# Design review: a minibinder for an Actinomycetes glyoxalase

The starting design was a helical minibinder of 88 residues, modelled against the strands and loops of a glyoxalase from Actinomycetes.

Target sequence: MRIFRTYARVYATDLDAALSPLTALTGEPITTRFTMPNGLELATVGRILVVAGDERTLEPYRATSATLIVDDLDECQARLTRTGAEIVRGPQAAPTGRNLTARLPGGAQIEYVEWDEAQWERAGGRPAASNPS

Starting binder sequence: GKTKDEKVKEVVLEASYFGGSFFEEDEEAEGAFVLANAYVVFGSEEEAKEWIKKNYPKYYEELKDLSVPEEYKEMAIKQYKTKEELEQ

The two are predicted to dock like this:
Amino acid sequence: MRIFRTYARVYATDLDAALSPLTALTGEPITTRFTMPNGLELATVGRILVVAGDERTLEPYRATSATLIVDDLDECQARLTRTGAEIVRGPQAAPTGRNLTARLPGGAQIEYVEWDEAQWERAGGRPAASNPS
Amino acid sequence: GKTKDEKVKEVVLEASYFGGSFFEEDEEAEGAFVLANAYVVFGSEEEAKEWIKKNYPKYYEELKDLSVPEEYKEMAIKQYKTKEELEQ
């Protein structure tokens, strides 16, 4: 199993107030920004995904602290299960492949998104910084 | 520039990739949102569905019977404009 990329999730009630210090701190540009039908606003700065909205709308998602892009979700799930993690959502289909969310024994909750490696590269994705090609 | 196919792939992938987990397990809403993003490039639900059928046939089965709510189209249009601005 390979991890192509990790995004940290940052939750906020005001998107612009969160983005300004993050761009200054990281030196990275805002690379995507959009609004969801439920009113949440999402944006990325480097490897940080900012999720902003009112507190009630954020509540279902706050437990998830990271998203990992992986090449083999079956292997990922097998390793998670072997370590005692609970699958709390998925696996379910998406255009890039499948995704799932798991709660580790200690309480951390992480989303795993499967991408075909060739499709990831065609979309402009690159290996993690610690594993460049 | 980019071909229409490349533009649709970018919009669909970003909507699915970053937005997909925020639908509280509502697969119909997620599918409608993804379809709305493809709709923005084509201007037609029929053409958007055909493109997804060709490029993502397993995913097409989840959205083939959906229709796109007007508010999803408005949000997808806004996202597409924002994407163009970020790339300038």
């Amino acid at each position: 199993m390979r991890i192509f990329r990790t995004y940290a999730r940052v939750y906020a009630t005001d998107l612009d107030a969160a983005l300004s210090p993050l761009t200054a701190l990281t030196g990275e540009p805002i690379t995507t920004r959009f609004t969801m039908p439920n009113g949440l606003e999402l944006a990325t700065v480097g490897r940080i995904l900012v999720v902003a909205g009112d507190e009630r709308t954020l509540e279902p998602y706050r437990a998830t602290s990271a998203t990992l892009i992986v090449d083999d979700l079956d292997e990922c799930q097998a390793r998670l299960t072997r370590t005692g993690a609970e699958i709390v959502r998925g696996p379910q289909a998406a255009p890039t492949g499948r995704n799932l969310t798991a709660r580790l024994p200690g309480g951390a909750q992480i989303e795993y998104v499967e991408w075909d490696e060739a499709q990831w590269e065609r979309a402009g994705g690159r290996p993690a910084a610690s594993n460049p090609s | 520039g980019k071909t229409k196919d490349e533009k649709v792939k970018e919009v669909v992938l970003e909507a699915s990739y970053f937005g997909g987990s925020f639908f509280e397990e509502d697969e119909e809403a997620e599918g409608a949102f993804v379809l709305a993003n493809a709709y923005v490039v084509f201007g037609s639900e029929e053409e958007a569905k055909e493109w997804i059928k060709k490029n993502y046939p397993k995913y097409y089965e989840e959205l083939k019977d959906l229709s796109v709510p007007e508010e999803y189209k408005e949000m997808a249009i806004k996202q597409y404009k924002t994407k163009e601005e970020l790339e300038q």

Helix 1 supplied much of the interface. Its Phe18 lay against target Tyr7, Thr32, Phe34 and Leu49, and its Phe22 against target Arg9, Leu40, Leu42, Val51 and Tyr61. Binder Phe23, Phe33, Tyr72 and Met75 gathered around target Pro37, while the later part of helix 5 followed the target from Ile30 to Phe34. Binder Tyr56 and Tyr59 met the target loop at Pro95.

All structures and binding effects here were computed, and only experiments could confirm them. Each mutant was built on and compared with the best design at that point, called the parent.

## 1. Y72R

The calculation disfavored Y72R. In the parent, Tyr72 of helix 5 rested on target Pro37, whereas the mutant could not be placed reliably on the target. Aromatic rings stack well on proline, so a flexible, charged arginine was probably a poorer partner. The starting design remained the parent.

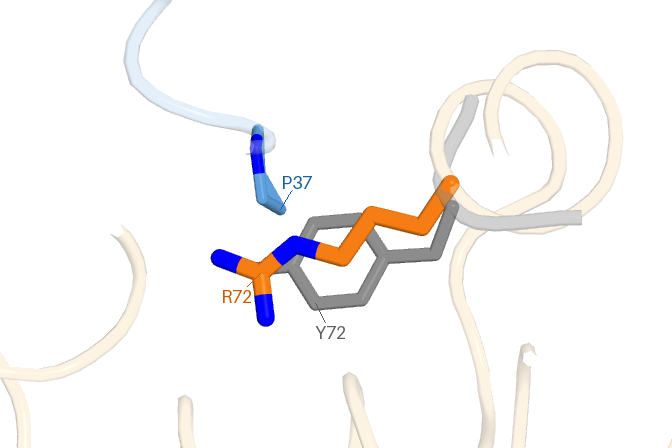
Y72R beside target Pro37, with the mutant overlaid on the parent's pose, the old side chain in gray, the new in orange and the target in blue. Here and below, any dashes link polar atoms that lie close in one sampled model; the text goes by what most predictions agree on, which may be fewer bonds.

## 2. Q79N

Q79N was strongly favored by the calculation. Gln79 in helix 5 had leaned on target Phe34; Asn79 kept that contact and added a hydrogen bond to the backbone of target Thr35. Being a methylene shorter plausibly put the amide at the right distance from the strand.

Elsewhere, binder Glu24 gained a hydrogen bond to target Tyr61, as did binder Glu25 to the backbone of target Gly90, while helix 1 lost some contact with target Trp115 and Pro95. This mutant became the parent.

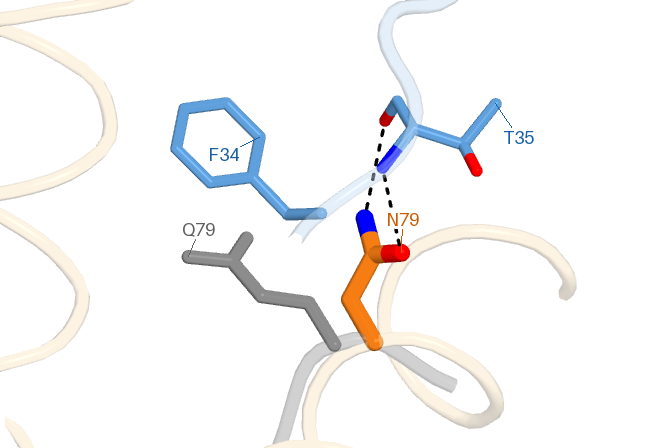
Q79N with target Phe34 and Thr35.

## 3. S21E

The calculation was indifferent to S21E. Ser21 in helix 1 had hydrogen-bonded to target Glu111. The glutamate formed salt bridges with target Arg9 and Arg89 and a hydrogen bond with Thr101, but it also brought its negative charge close to Glu111. That repulsion, along with a lost backbone hydrogen bond from binder Phe22 to target Asn38, may have cancelled the gains. The parent stood.

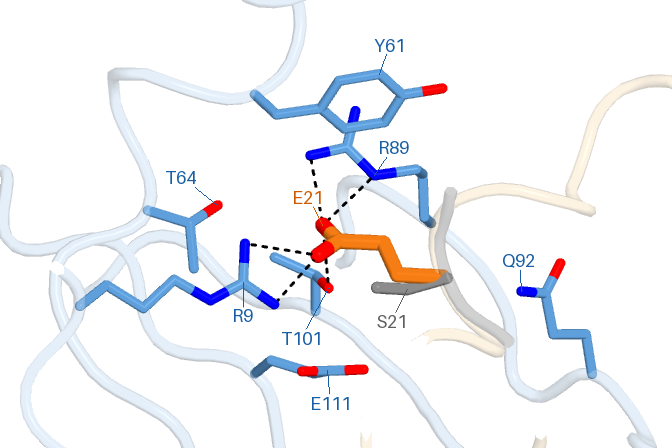
S21E among target Arg9, Tyr61, Arg89, Thr101 and Glu111.

## 4. E27P/Y72I

The E27P/Y72I mutant was strongly disfavored and was dropped. Ile72 still reached target Pro37, while proline in helix 2 gave up Glu27's faint contact with target Ala93. Binder Glu24 lost its hydrogen bond to target Tyr61, and binder Phe18 parted from target Tyr7. Either the missing ring at 72 or the constrained backbone at 27 could have been responsible.

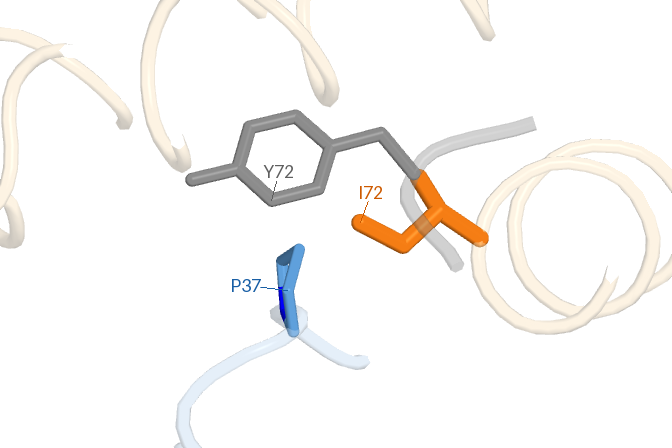
Y72I next to target Pro37.

## 5. A76G/N79Q

The calculation heavily disfavored A76G/N79Q, leaving the parent in place. No dependable binding arrangement emerged. Returning to glutamine undid the earlier gain at 79, where asparagine had bonded to the backbone of target Thr35, and this alone might explain the result. Ala76 had made no lasting target contact, although glycine there could also have loosened helix 5.

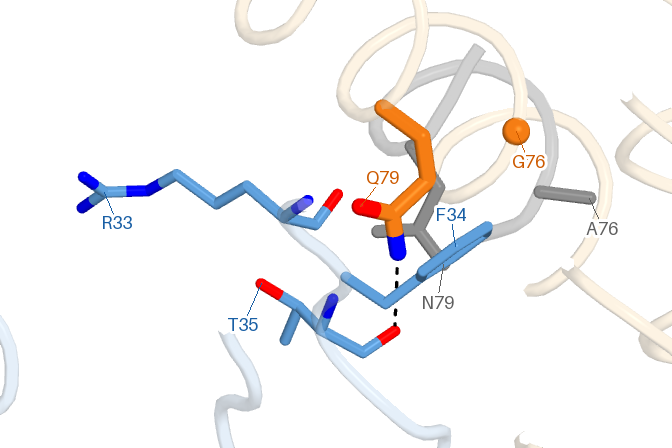
N79Q and A76G with target Arg33, Phe34 and Thr35.

## 6. L13V/N79T

L13V/N79T was disfavored by a wide margin and set aside. In the parent, Leu13 of helix 1 touched target Thr96 and Asn79 engaged target Phe34 and Thr35; the mutant's placement was too uncertain to assign contacts. Threonine may have been too short to reach the target backbone, and both new residues were β-branched, which tends to suit helices poorly. Their effects could not be separated.

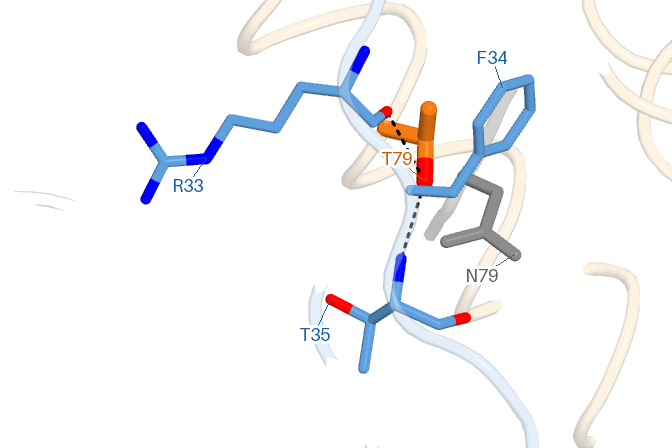
N79T alongside target Arg33, Phe34 and Thr35.

## 7. E27P

On its own, E27P was disfavored by the calculation and was not kept. The marginal contact with target Ala93 disappeared, as did the hydrogen bonds from binder Glu24 and Glu25 to target Tyr61 and Gly90. In this parent, proline may have shifted the loop leading into helix 2. The penalty was smaller than for E27P/Y72I, suggesting that isoleucine at 72 had added a cost.

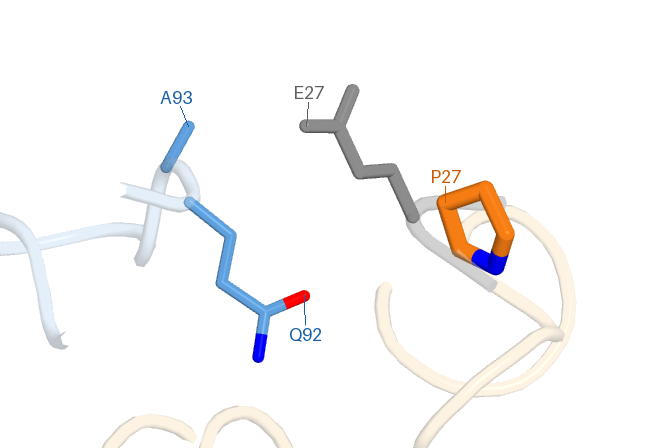
E27P near target Gln92 and Ala93.

## 8. S21E/E30M

The calculation favored S21E/E30M. Glu21 again formed salt bridges with target Arg9 and Arg89, and it hydrogen-bonded to target Thr64 and Thr101, still close to the like charge of Glu111. In helix 2, Met30 kept Glu30's contact with target Ala94 but lost its hydrogen bond to Gln92. Binder Val12 gained contact with target Pro95, while Phe22 lost backbone hydrogen bonds to the target.

Since S21E alone had been neutral, the gain appeared to require Met30, by itself or together with Glu21. A nonpolar side chain may have suited the methyl group of target Ala94 better than a carboxylate did. Both mutations passed into the new parent.

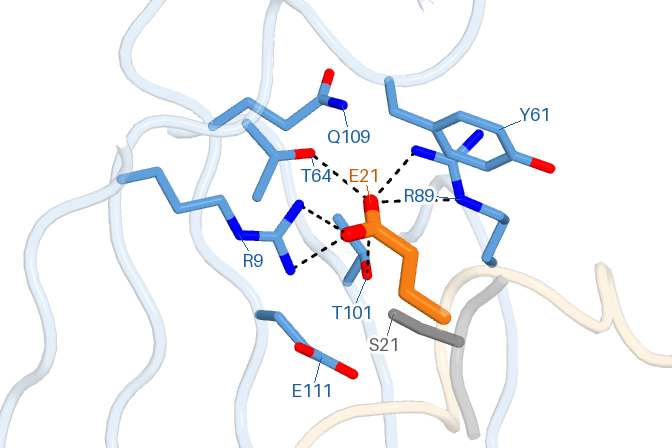
S21E surrounded by target Arg9, Tyr61, Thr64, Arg89, Thr101 and Glu111.

## 9. E27P

Repeated on the new parent, E27P was neither favored nor disfavored. Glu27 had only grazed target Gln92 and Ala93, and proline made no persistent contact. This time no contacts were lost elsewhere, consistent with the earlier penalty having come through the neighboring loop. The parent kept Glu27.

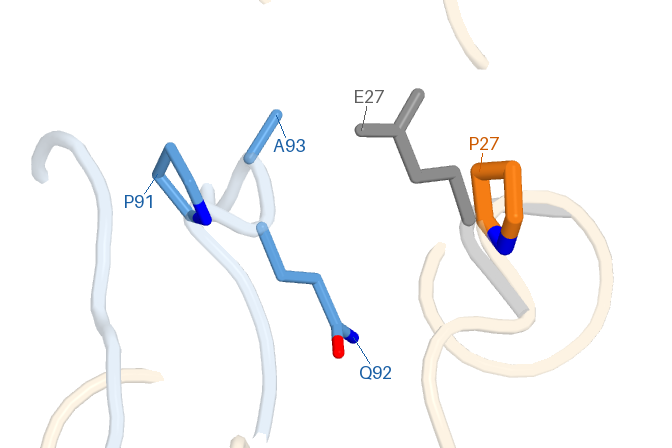
E27P with target Pro91, Gln92 and Ala93.

## 10. F18R/L86T

F18R/L86T was strongly disfavored by the calculation and was discarded. Phe18 had nestled among target Tyr7, Thr32, Phe34, Thr44 and Leu49, and Leu86, at the end of helix 5, had covered target Ile30, Thr32 and Arg33. The mutant yielded no trustworthy model of the complex. Placing a charge in the uncharged site at 18 was a likely cost, but losing the leucine could also have mattered.

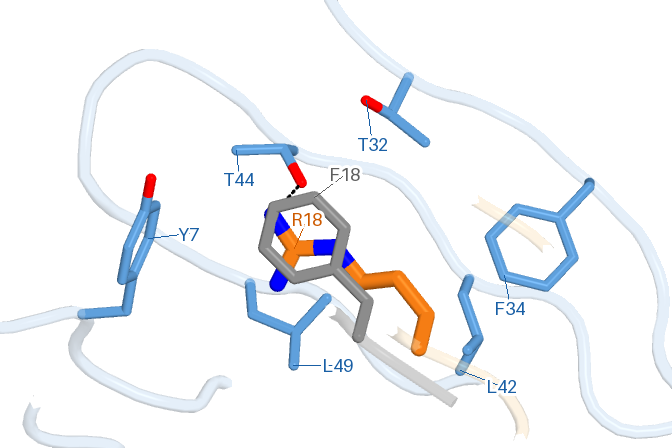
F18R among target Tyr7, Thr32, Phe34, Leu42, Thr44 and Leu49.

## 11. F33V

The calculation disfavored F33V, so the parent was retained. Phe33 in helix 2 had spanned target Phe34, Met36 and Pro37, whereas valine reached only Pro37. The backbone hydrogen bond from binder Gly20 to target Gln92 also went. A small, branched side chain probably covered this nonpolar patch less well than a ring.

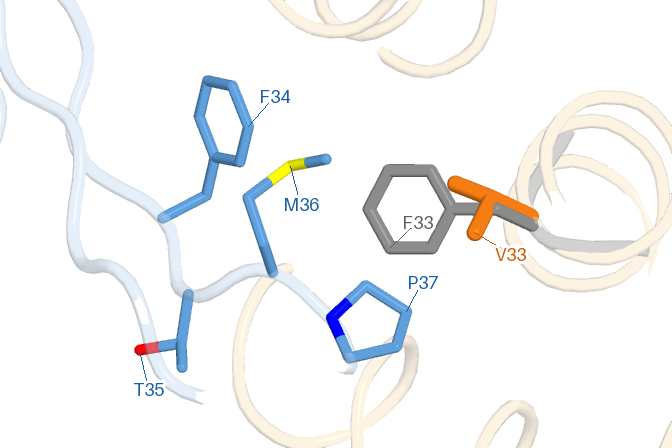
F33V facing target Phe34, Thr35, Met36 and Pro37.

## 12. L13I

L13I made no appreciable difference to the calculation. Leu13 had by now only a slight contact with target Thr96, and isoleucine settled against target Trp115 instead. Other contacts appeared, including a hydrogen bond from binder Glu14 to target Thr32, without improving predicted binding. The position seemed to accept either aliphatic shape, and leucine stayed.

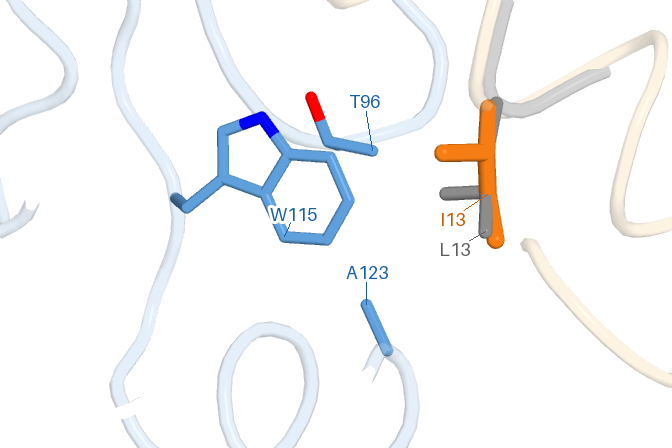
L13I with target Thr96, Trp115 and Ala123.

## 13. K2R/E71M

The K2R/E71M mutant came out level with the parent and was not adopted. Neither position 2, in the binder's opening loop, nor position 71, in helix 5, held a stable target contact before or after mutation. Their lack of a direct role probably explained the neutral result.

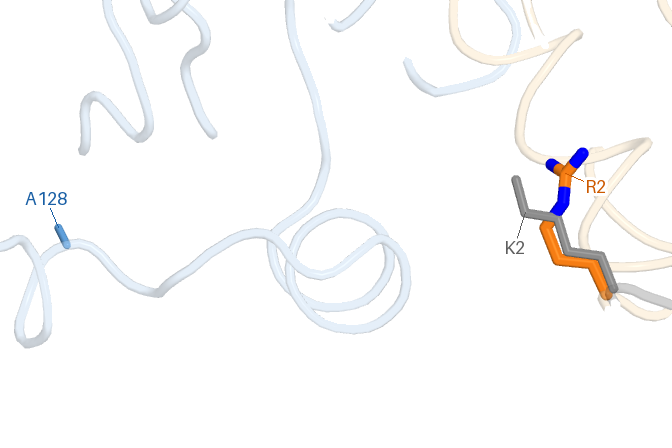
K2R and target Ala128.

## 14. F18H

The calculation showed no preference between F18H and the parent. Histidine preserved the contacts with target Tyr7, Phe34 and Thr44 but lost those with Thr32 and Leu49. A smaller, more polar ring apparently sufficed, perhaps because the site mixed hydroxyl groups with hydrophobic surface. Phe18 was retained.

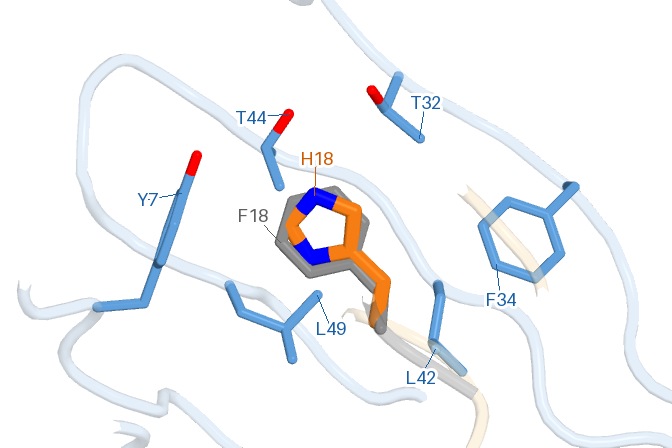
F18H among target Tyr7, Thr32, Phe34, Leu42, Thr44 and Leu49.

## 15. A15I

A15I was favored by the calculation and became the parent. Ala15 in helix 1 had no regular target contact, and isoleucine only brushed target Phe34. Binder Glu14 gained a hydrogen bond to target Thr32, and binder Glu21 and Phe22 gained packing against target Thr101 and Arg9, respectively. Meanwhile, binder Phe18 and Phe33 lost touch with target Phe34, and Phe33 also with Met36. The added bulk may have resettled its neighbors, but the contacts did not clearly explain the gain.

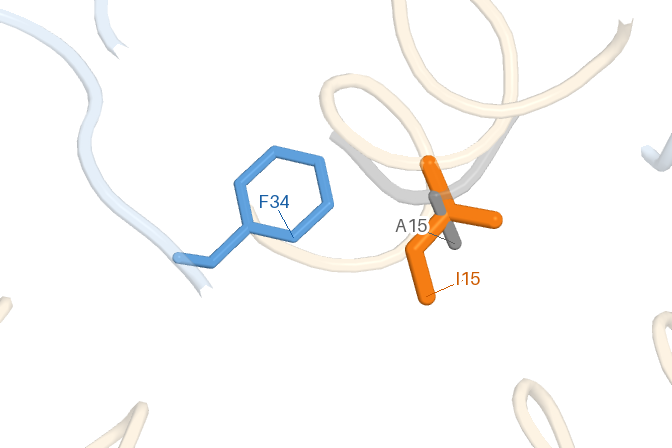
A15I beside target Phe34.

## 16. F18T/L86Q

The calculation strongly disfavored F18T/L86Q, and neither mutation was kept. Thr18 held on to target Leu49 but lost Tyr7, Thr32 and Thr44, while Gln86 met target Arg33 instead of Ile30. The hydrogen bond from binder Glu14 to target Thr32 also broke. An underfilled site at 18 and lost hydrophobic contact at 86 were both plausible causes.

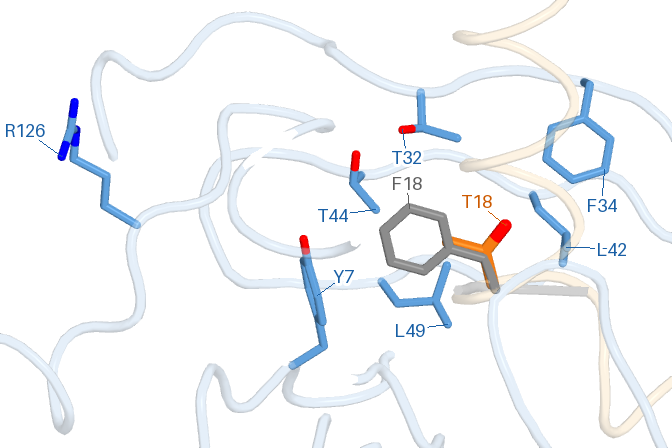
F18T with target Tyr7, Thr32, Phe34, Thr44 and Leu49.

## 17. M75E

M75E was disfavored relative to the parent, which stayed unchanged. Met75 in helix 5 had stretched across target Thr35, Met36 and Pro37, but glutamate touched only Thr35. A carboxylate was probably ill suited to the nonpolar methionine and proline. Binder Glu14 also lost its hydrogen bond to target Thr32.

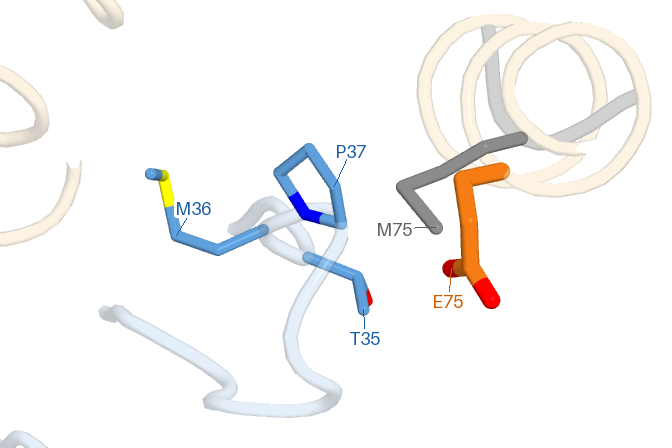
M75E alongside target Thr35, Met36 and Pro37.

## 18. F33R

F33R was heavily disfavored by the calculation and was not carried forward. Arginine lay against target Phe34 and abandoned Phe33's contact with Pro37. Binder Phe23 lost Pro37 as well, and binder Glu21 lost its hydrogen bond to target Thr101. Taken with F33V, this suggested that position 33 needed a side chain both large and nonpolar.

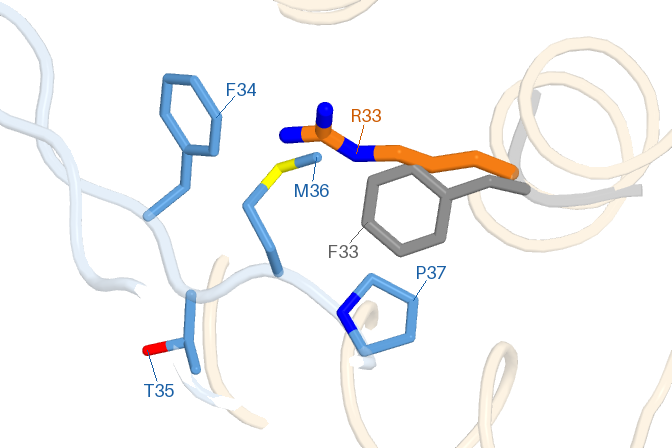
F33R facing target Phe34, Thr35, Met36 and Pro37.

## The final design and the target's preferences

The best design was mutant 15, which carried A15I/S21E/E30M/Q79N. The calculation strongly favored it over the start, and its interface was predicted with confidence.

Final binder sequence: GKTKDEKVKEVVLEISYFGGEFFEEDEEAMGAFVLANAYVVFGSEEEAKEWIKKNYPKYYEELKDLSVPEEYKEMAIKNYKTKEELEQ

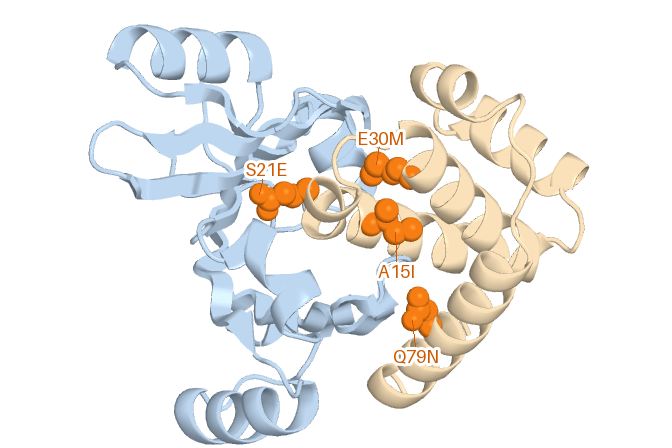
The final complex, with the target pale blue, the binder pale orange and side chains that differ from the start as orange spheres.

The predictions favored a binder that laid helix 1 across the target's strands and enclosed target Met36 and Pro37 with large nonpolar side chains. In helix 1, either phenylalanine or histidine served at 18, and isoleucine was preferred to alanine at 15. Binder Phe22 and Phe23 sat in the interface of both the starting and final models, although neither was varied. Around target Pro37, the preferred binder residues were aromatic at 33 and 72 and methionine at 75.

Among polar residues, the clearest predicted preference was for asparagine at binder position 79, within hydrogen-bonding reach of the target Thr35 backbone. Binder Glu21 paired with target Arg9 and Arg89, but was favored only when accompanied by Met30, against target Ala94.

The predictions argued against the charged replacements tried at binder positions 33, 72 and 75, against shrinking Phe33, and against replacing Asn79. They also disfavored giving up the ring at 18 and the leucine at 86 together, while proline at 27 was at best neutral.